Designing a minibinder against a molybdopterin synthase sulfur carrier subunit

A phenylalanine in the target's C-terminal tail dominated this binding site, with two helices of the starting 81-residue minibinder gathered around its ring. The target was the molybdopterin synthase sulfur carrier subunit from Bacteroidota. All structures and binding outcomes here came from computation, not experiment.

Target sequence: MAVIKYFGAVAEITQCTEEHIEVKNETLSDILEQLFKKYELQQLPIHIALNANLVSIEAETAIANTDEIALLPPFAGG

Starting binder: MSRRERRRQEQRLLRTVLRQADRYVRRMLAARGRPLTRREEARADILETYIDIVFNSGVLTSSQRRALLRLRRAIRAIRAR

This is the structural model for those sequences.
Amino acid sequence: MAVIKYFGAVAEITQCTEEHIEVKNETLSDILEQLFKKYELQQLPIHIALNANLVSIEAETAIANTDEIALLPPFAGG
Amino acid sequence: MSRRERRRQEQRLLRTVLRQADRYVRRMLAARGRPLTRREEARADILETYIDIVFNSGVLTSSQRRALLRLRRAIRAIRAR
């Protein structure tokens, strides 16, 4: 199962830091669309990392059950 | 996003991560002798994740890589106490 990790303000909204999903034929954008609807995250600026690589929220990358997806708040300076 | 804009974003992120990781380590070393709070653990998780992201970005000089490695080790040592 793929691992979804939520950090900071994102985790406060989801009320969990981690969840696992069974992936069959979804892309990254498919999975993120599902999560954004489930948790109403569209109001937050969020960075997405796939296996510790920043990626576009619109990426059509196929996701495997070995992948880790991180939903991070932006890391602003100061 | 253009390649030049992505590179500038990655360099800004690198500078921010270095600054914030250093600040975190200094603060936690000054506060020795107590367990980390839930908020401090959450901050460490964010910092370690962004350190990994910056490592993968390919914008690091040798000295920046060494600085990040030292900071990551320090964060991990703080969490292990």

Target residues are labelled as such; all others, and all substitutions, belong to the binder. Helices 1 and 2 both touched that phenylalanine, target Phe75, while helix 2 also crossed the target's strands to reach its Ala52 loop. Each mutant was compared with the baseline, the best design up to that point.

Mutant 1. L47Q+I53Y changed helix 2, where Leu47 touched target Phe75 and Ile53 rested on target Ala49, Ala52 and Leu54. For this variant, predicted binding strength shrank sharply. No reliable complex emerged. Glutamine may have been too polar, or tyrosine too large.

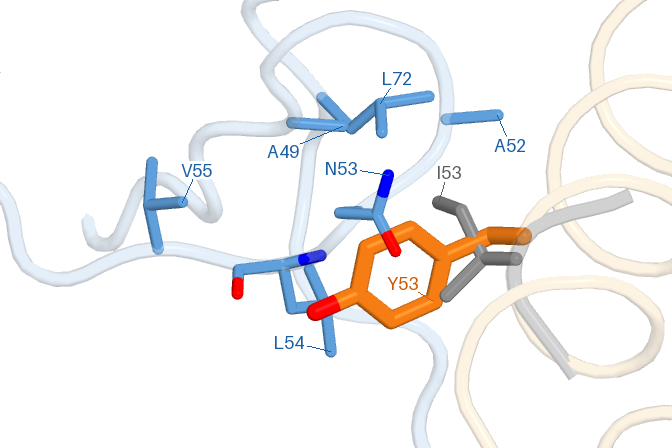
I53Y overlaid on the baseline pose near target Ala49, Ala52 and Leu54, with the old side chain gray, the new one orange and target residues blue. Here and below, any dashes link polar atoms that lie close in one sampled model; a bond that most other predictions lack is treated as absent in the text.

Mutant 2. V17W+Y50L replaced Val17, a helix 1 contact with target Phe75, and Tyr50 of helix 2, which lay against target Leu72 and Phe75 and hydrogen-bonded to the target's His47 and Pro73 backbone. For predicted binding, the pair was highly detrimental. The binder could not be placed with confidence, perhaps because leucine cannot form those hydrogen bonds.

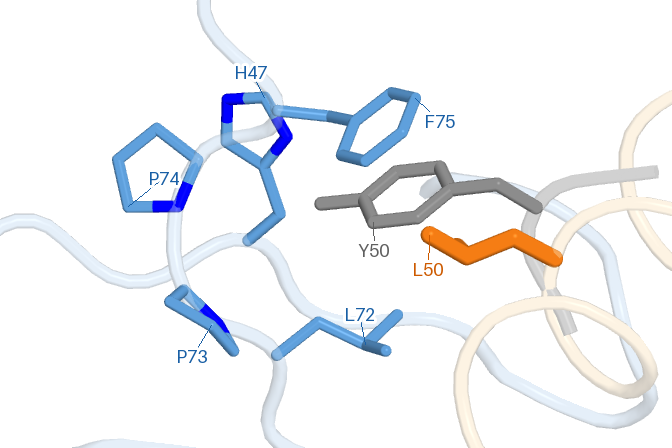
Y50L overlaid on the baseline pose beside target His47, Leu72, Pro73 and Phe75.

Mutant 3. Y50L+N56Y altered the same tyrosine and Asn56, farther along helix 2, which touched target Ala52 and Asn53 and hydrogen-bonded to the former's backbone. This was a large loss for modelled binding, leaving no trustworthy pose. Removing two polar anchors together was a plausible cause.

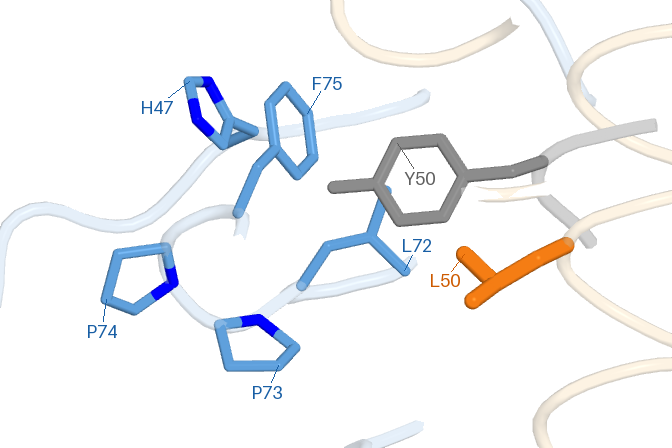
Y50L with target His47, Leu72, Pro73 and Phe75.

Mutant 4. D52T+N56M replaced Asp52 of helix 2, which grazed target Ala52, and Asn56, which bonded to that residue's backbone. Predicted affinity went far down, and the pose was uncertain. Methionine's side chain cannot donate a hydrogen bond, which may have mattered.

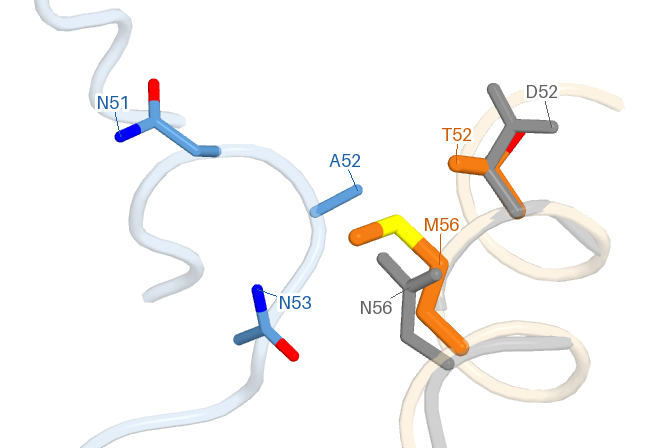
D52T+N56M overlaid on the baseline pose near target Asn51, Ala52 and Asn53.

Mutant 5. I46F+N56M changed Asn56 again, along with Ile46, which contacted target Phe7 and Phe75 from helix 2. The expected strength of binding shrank greatly. Without a dependable structure, crowding by the new ring could not be distinguished from loss of the asparagine's bond.

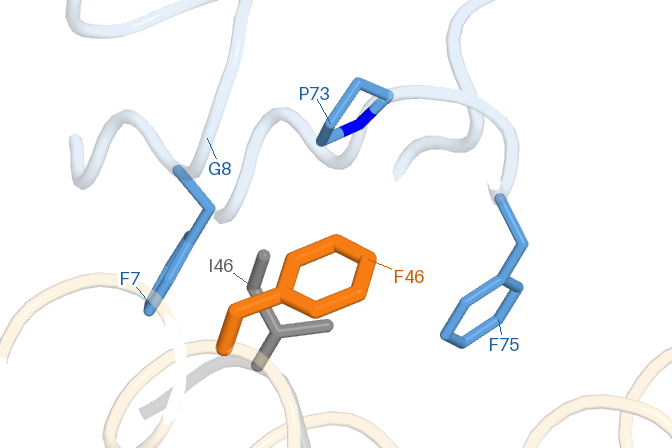
I46F with target Phe7, Gly8, Pro73 and Phe75.

Mutant 6. Q20V+L47F exchanged two neighbours of target Phe75, Gln20 on helix 1 and Leu47 on helix 2. For computed binding, this was detrimental. Both replacements still touched the ring and Gln9 reached target Leu54, but Arg43 lost target Phe75. Extra hydrophobicity around the ring apparently did not ensure a better fit.

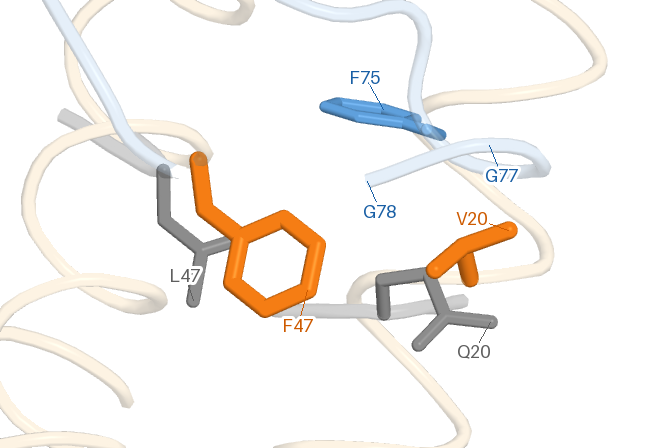
Q20V+L47F with target Phe75, Gly77 and Gly78.

Mutant 7. Q9L+I46T replaced Gln9 of helix 1, which had no consistent partner, and Ile46, which touched target Phe7 and Phe75. The pair was a gain for predicted binding and became the baseline. In a shifted pose, Leu9 met target His47, Leu54 and Phe75, while Thr46 kept only target Phe7. Met1 reached target Val55, and Thr16, Val17 and Arg43 left target Phe75. Leucine's new nonpolar contacts probably helped, though neither substitution was tested alone.

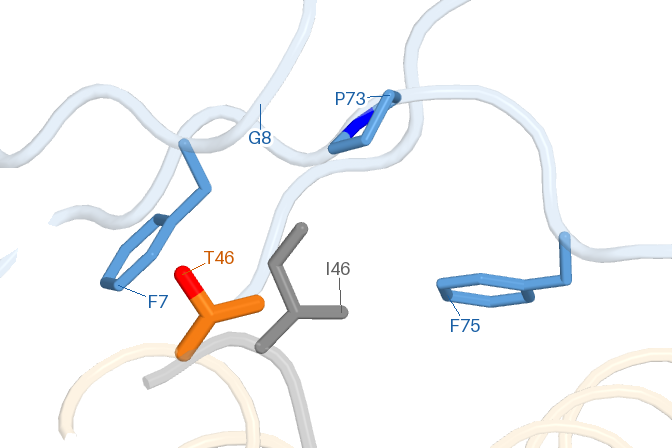
I46T with target Phe7, Gly8, Pro73 and Phe75.

Mutant 8. A42G+T46I changed Ala42, a helix 2 residue without lasting target contact, and restored isoleucine where Thr46 touched target Phe7. Modelled affinity went down, even though Ile46, Thr16 and Val17 regained target Phe75. Glycine may have destabilized the helix, or threonine may have suited position 46 better.

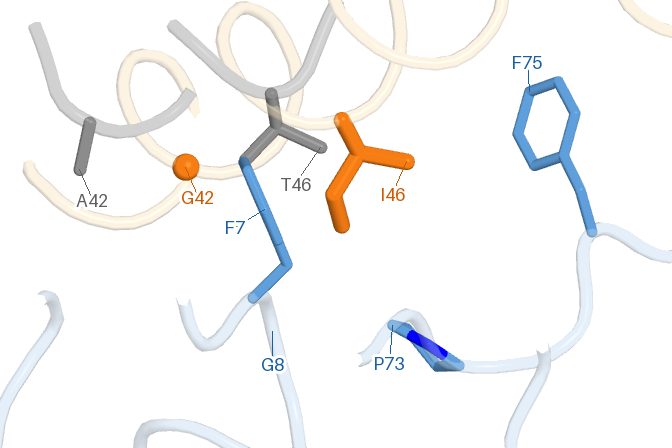
A42G+T46I with target Phe7, Pro73 and Phe75.

Mutant 9. T49A+D52P altered helix 2 at Thr49, against target Phe7, and Asp52, at the fringe of target Ala52. Predicted binding strength grew, and both substitutions joined the baseline. Ala49 kept target Phe7, and Pro52 settled onto target Ala52. The binder shifted, returning Thr16, Val17 and Gln20 to target Phe75 as Leu13 left it. Smaller or less polar side chains may have allowed a closer fit, despite proline's tendency to disturb helices.

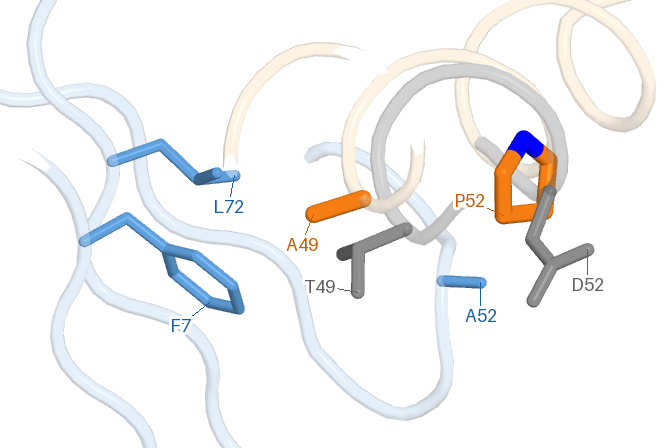
T49A+D52P with target Phe7, Ala52 and Leu72.

Mutant 10. A49Y+N56L replaced Ala49, beside target Phe7, and Asn56, still bonded to the target's Ala52 backbone. For expected binding, this was severely detrimental. Tyr49 added contacts with target Ala70 and Leu72 and a hydrogen bond to target Glu68, but Leu56 only brushed the loop, Pro52 lost target Ala52, and Ile53 lost target Ala49. The additions seemingly could not offset a looser hold on the loop.

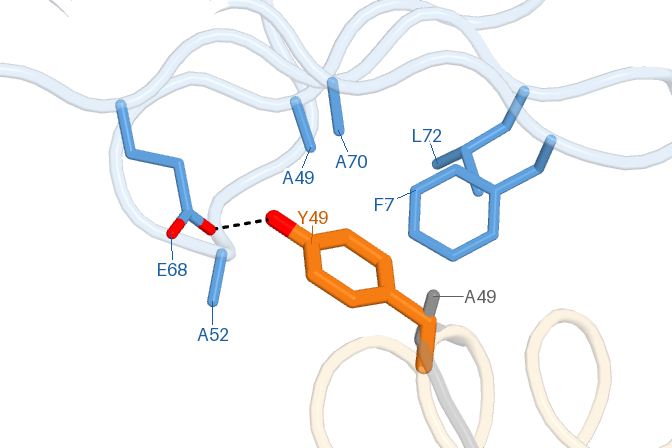
A49Y with target Phe7, Glu68, Ala70 and Leu72.

Mutant 11. D45R+I53M changed Asp45, a helix 2 neighbour of target Phe7, and Ile53, on target Ala49, Ala52 and Leu54. It was a loss for computed binding. Both positions kept their partners, while Arg45 added hydrogen bonds to the backbone of target Tyr6 and Thr17 and Met53 added target Leu72. These contacts did not explain the decline.

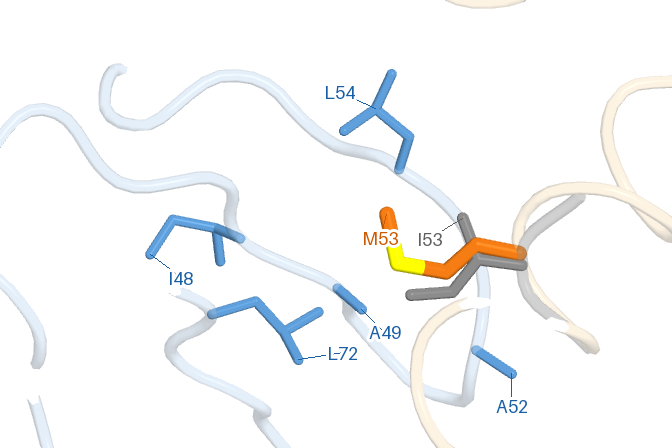
I53M with target Ala49, Ala52, Leu54 and Leu72.

Mutant 12. R6W+I53W replaced Arg6, which hydrogen-bonded from helix 1 to the target's Leu54 backbone, and Ile53, which touched the same leucine. Predicted affinity fell steeply, with no convincing pose. Tryptophan probably sacrificed the bond at one position and overfilled the other.

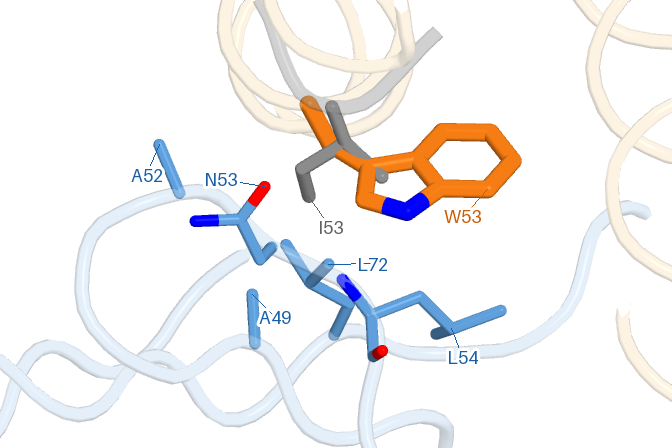
I53W with target Ala49, Ala52 and Leu54.

Mutant 13. L9Y+T46N changed Leu9, then against target His47 and Leu54, and Thr46, by then touching target Phe75. Modelled binding strength shrank drastically, and the binder's placement was unresolved. Both replacements were more polar, perhaps a poor match for these largely nonpolar contacts.

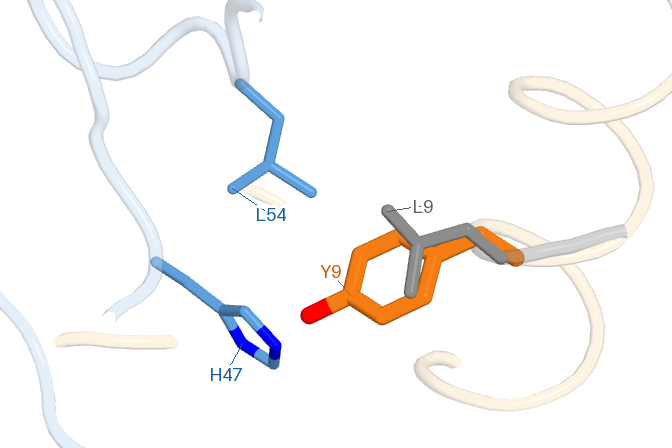
L9Y with target His47 and Leu54.

Mutant 14. T16M+R43L exchanged two contacts with target Phe75, Thr16 on helix 1 and Arg43 on helix 2. For predicted binding, the pair was neutral, and the baseline stood. Met16 kept the ring, Leu43 skimmed it and Val17 lost it, while Leu13 gained target Leu54. Small gains and losses may have cancelled.

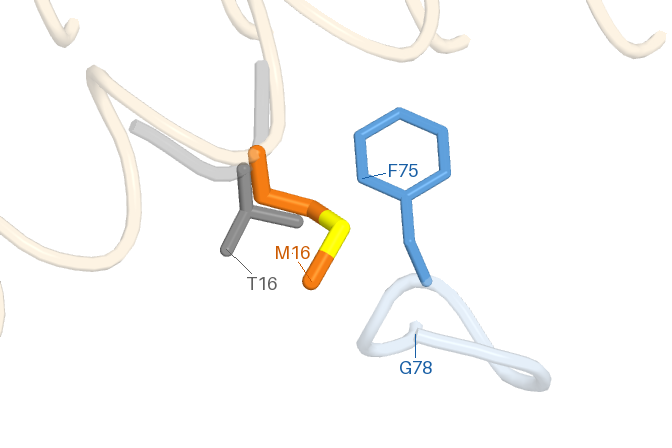
T16M with target Phe75 and Gly78.

Mutant 15. R6Y+I53Y again replaced Arg6 and Ile53, both partners of target Leu54. This was a heavy loss for expected binding. Like the earlier mutants with an aromatic residue at 53, it gave no credible complex, suggesting limited room there, although each carried a second substitution.

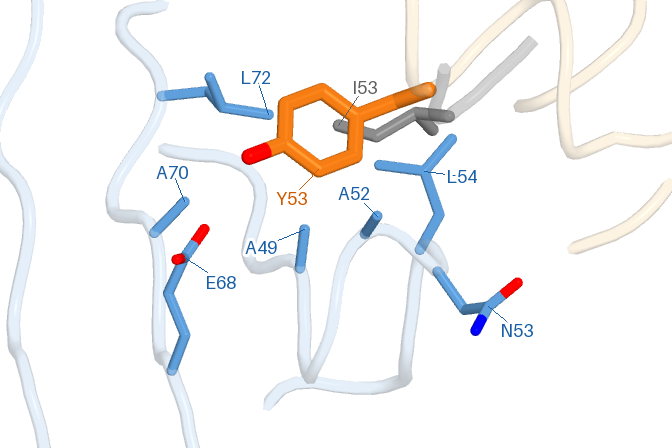
I53Y with target Ala49, Ala52, Leu54 and Leu72.

Mutant 16. D45K+I53M revisited Asp45, on target Phe7, and Ile53, on target Ala49, Ala52 and Leu54. Computed affinity dropped far below the baseline. Met53 again added target Leu72, but Lys45 scarcely reached target Phe7, and Pro52 lost target Ala52. Only position 45 differed from mutant 11, so arginine's backbone hydrogen bonds may have softened that earlier loss.

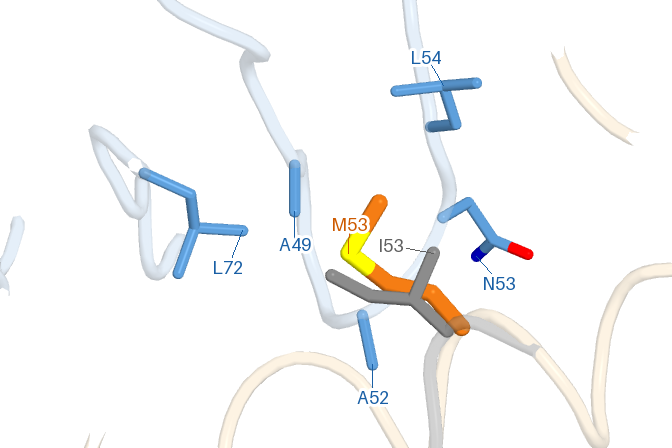
I53M with target Ala49, Ala52, Leu54 and Leu72.

Mutant 17. R32G+R43M replaced Arg32, a loop residue with no regular target partner, and Arg43, against target Phe75. Predicted binding strength persisted at about the same level, and neither substitution was kept. Gly32 remained uninvolved and Met43 still touched the ring, suggesting that this contact needed no positive charge.

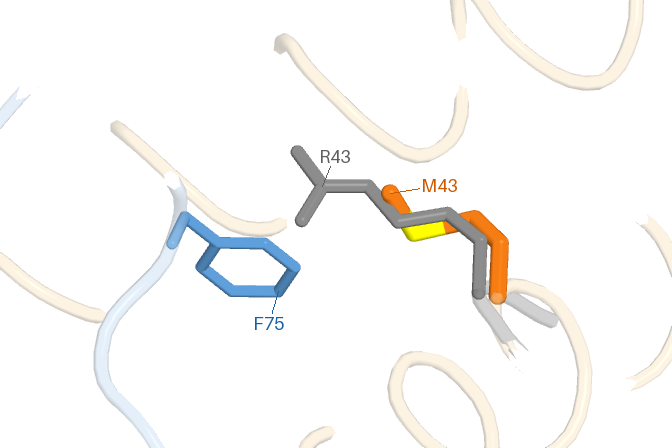
R43M with target Phe75.

Mutant 18. T46F+Y50H changed Thr46, on target Phe75, and Tyr50, which touched target His47, Leu72 and Phe75 and bonded to the target's Pro73 backbone. For modelled binding, this was strongly detrimental. The pose moved: Phe46 found no stable partner, His50 kept only target Leu72, and Arg6 lost its hydrogen bond. Leu9 and Leu13 replaced Thr16 and Val17 on target Phe75. Histidine, like leucine earlier, was probably too short to do tyrosine's job.

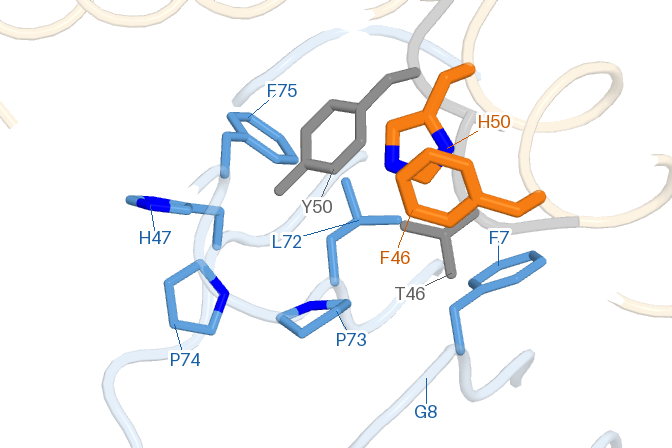
T46F+Y50H with target Phe7, His47, Leu72, Pro73 and Phe75.

Mutant 19. T16Q+Q20H replaced Thr16 and Gln20, one turn apart on helix 1 and both against target Phe75. Predicted affinity went up, making this the baseline. Gln16 and His20 both held the ring, Leu13 gained target Leu54, and Thr46 lost target Phe75. The longer glutamine and flat histidine may have enclosed the phenylalanine better, though their contributions could not be separated.

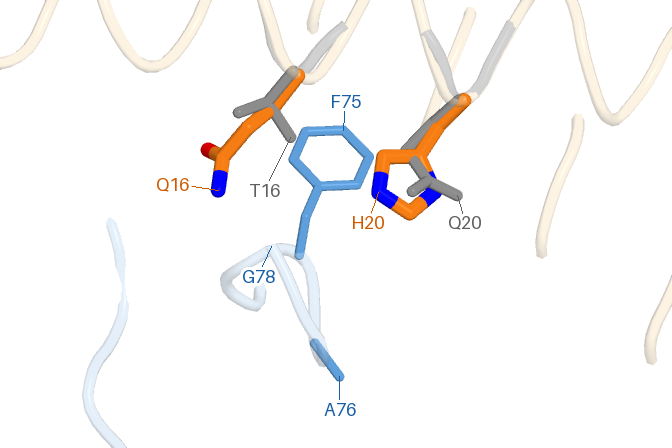
T16Q+Q20H with target Phe75, Ala76 and Gly78.

Mutant 19 was the best design overall, carrying Q9L+T16Q+Q20H+I46T+T49A+D52P. Its predicted binding was far better than the starting binder's, and its interface was modelled with confidence.

Final binder: MSRRERRRLEQRLLRQVLRHADRYVRRMLAARGRPLTRREEARADTLEAYIPIVFNSGVLTSSQRRALLRLRRAIRAIRAR

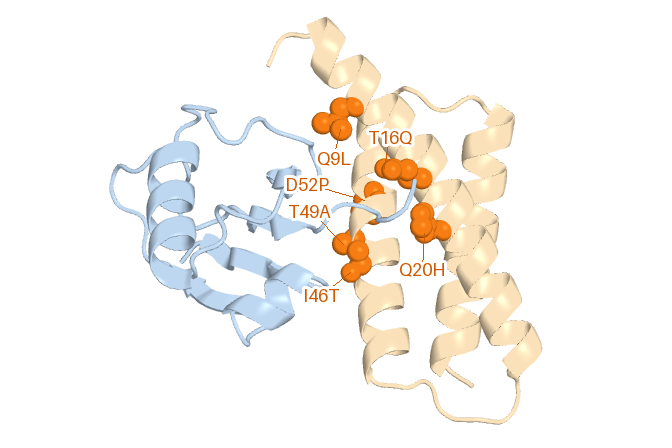
The final complex, with the target pale blue, the binder pale orange and side chains that differ from the start as orange spheres.

Against this target, the predictions favored three features of helix 2: tyrosine at 50, bonding to the target's Pro73 backbone; isoleucine at 53, fitting against target Ala49, Ala52 and Leu54; and asparagine at 56, bonding to the target's Ala52 backbone. Every mutant that replaced one of them fared worse. Nearby, the best model used compact side chains, with Asp45 and Ala49 on target Phe7, Thr46 on target Pro73 and Pro52 on target Ala52.

On helix 1, the favored design placed leucines at 9 and 13 against target His47 and Leu54, while Arg6 and Arg19 bonded to the backbone of target Leu54 and Gly78, respectively. Gln16, Val17 and His20 joined Leu47 and Tyr50 in a mixed polar and nonpolar rim around target Phe75, where position 43 appeared tolerant.

The predictions disfavored giving up the backbone hydrogen bonds or introducing bulky aromatics at 6, 9, 46, 49 or 53, although paired substitutions left each position's role an inference. They favored a close fit that preserved the anchors over simply adding contacts.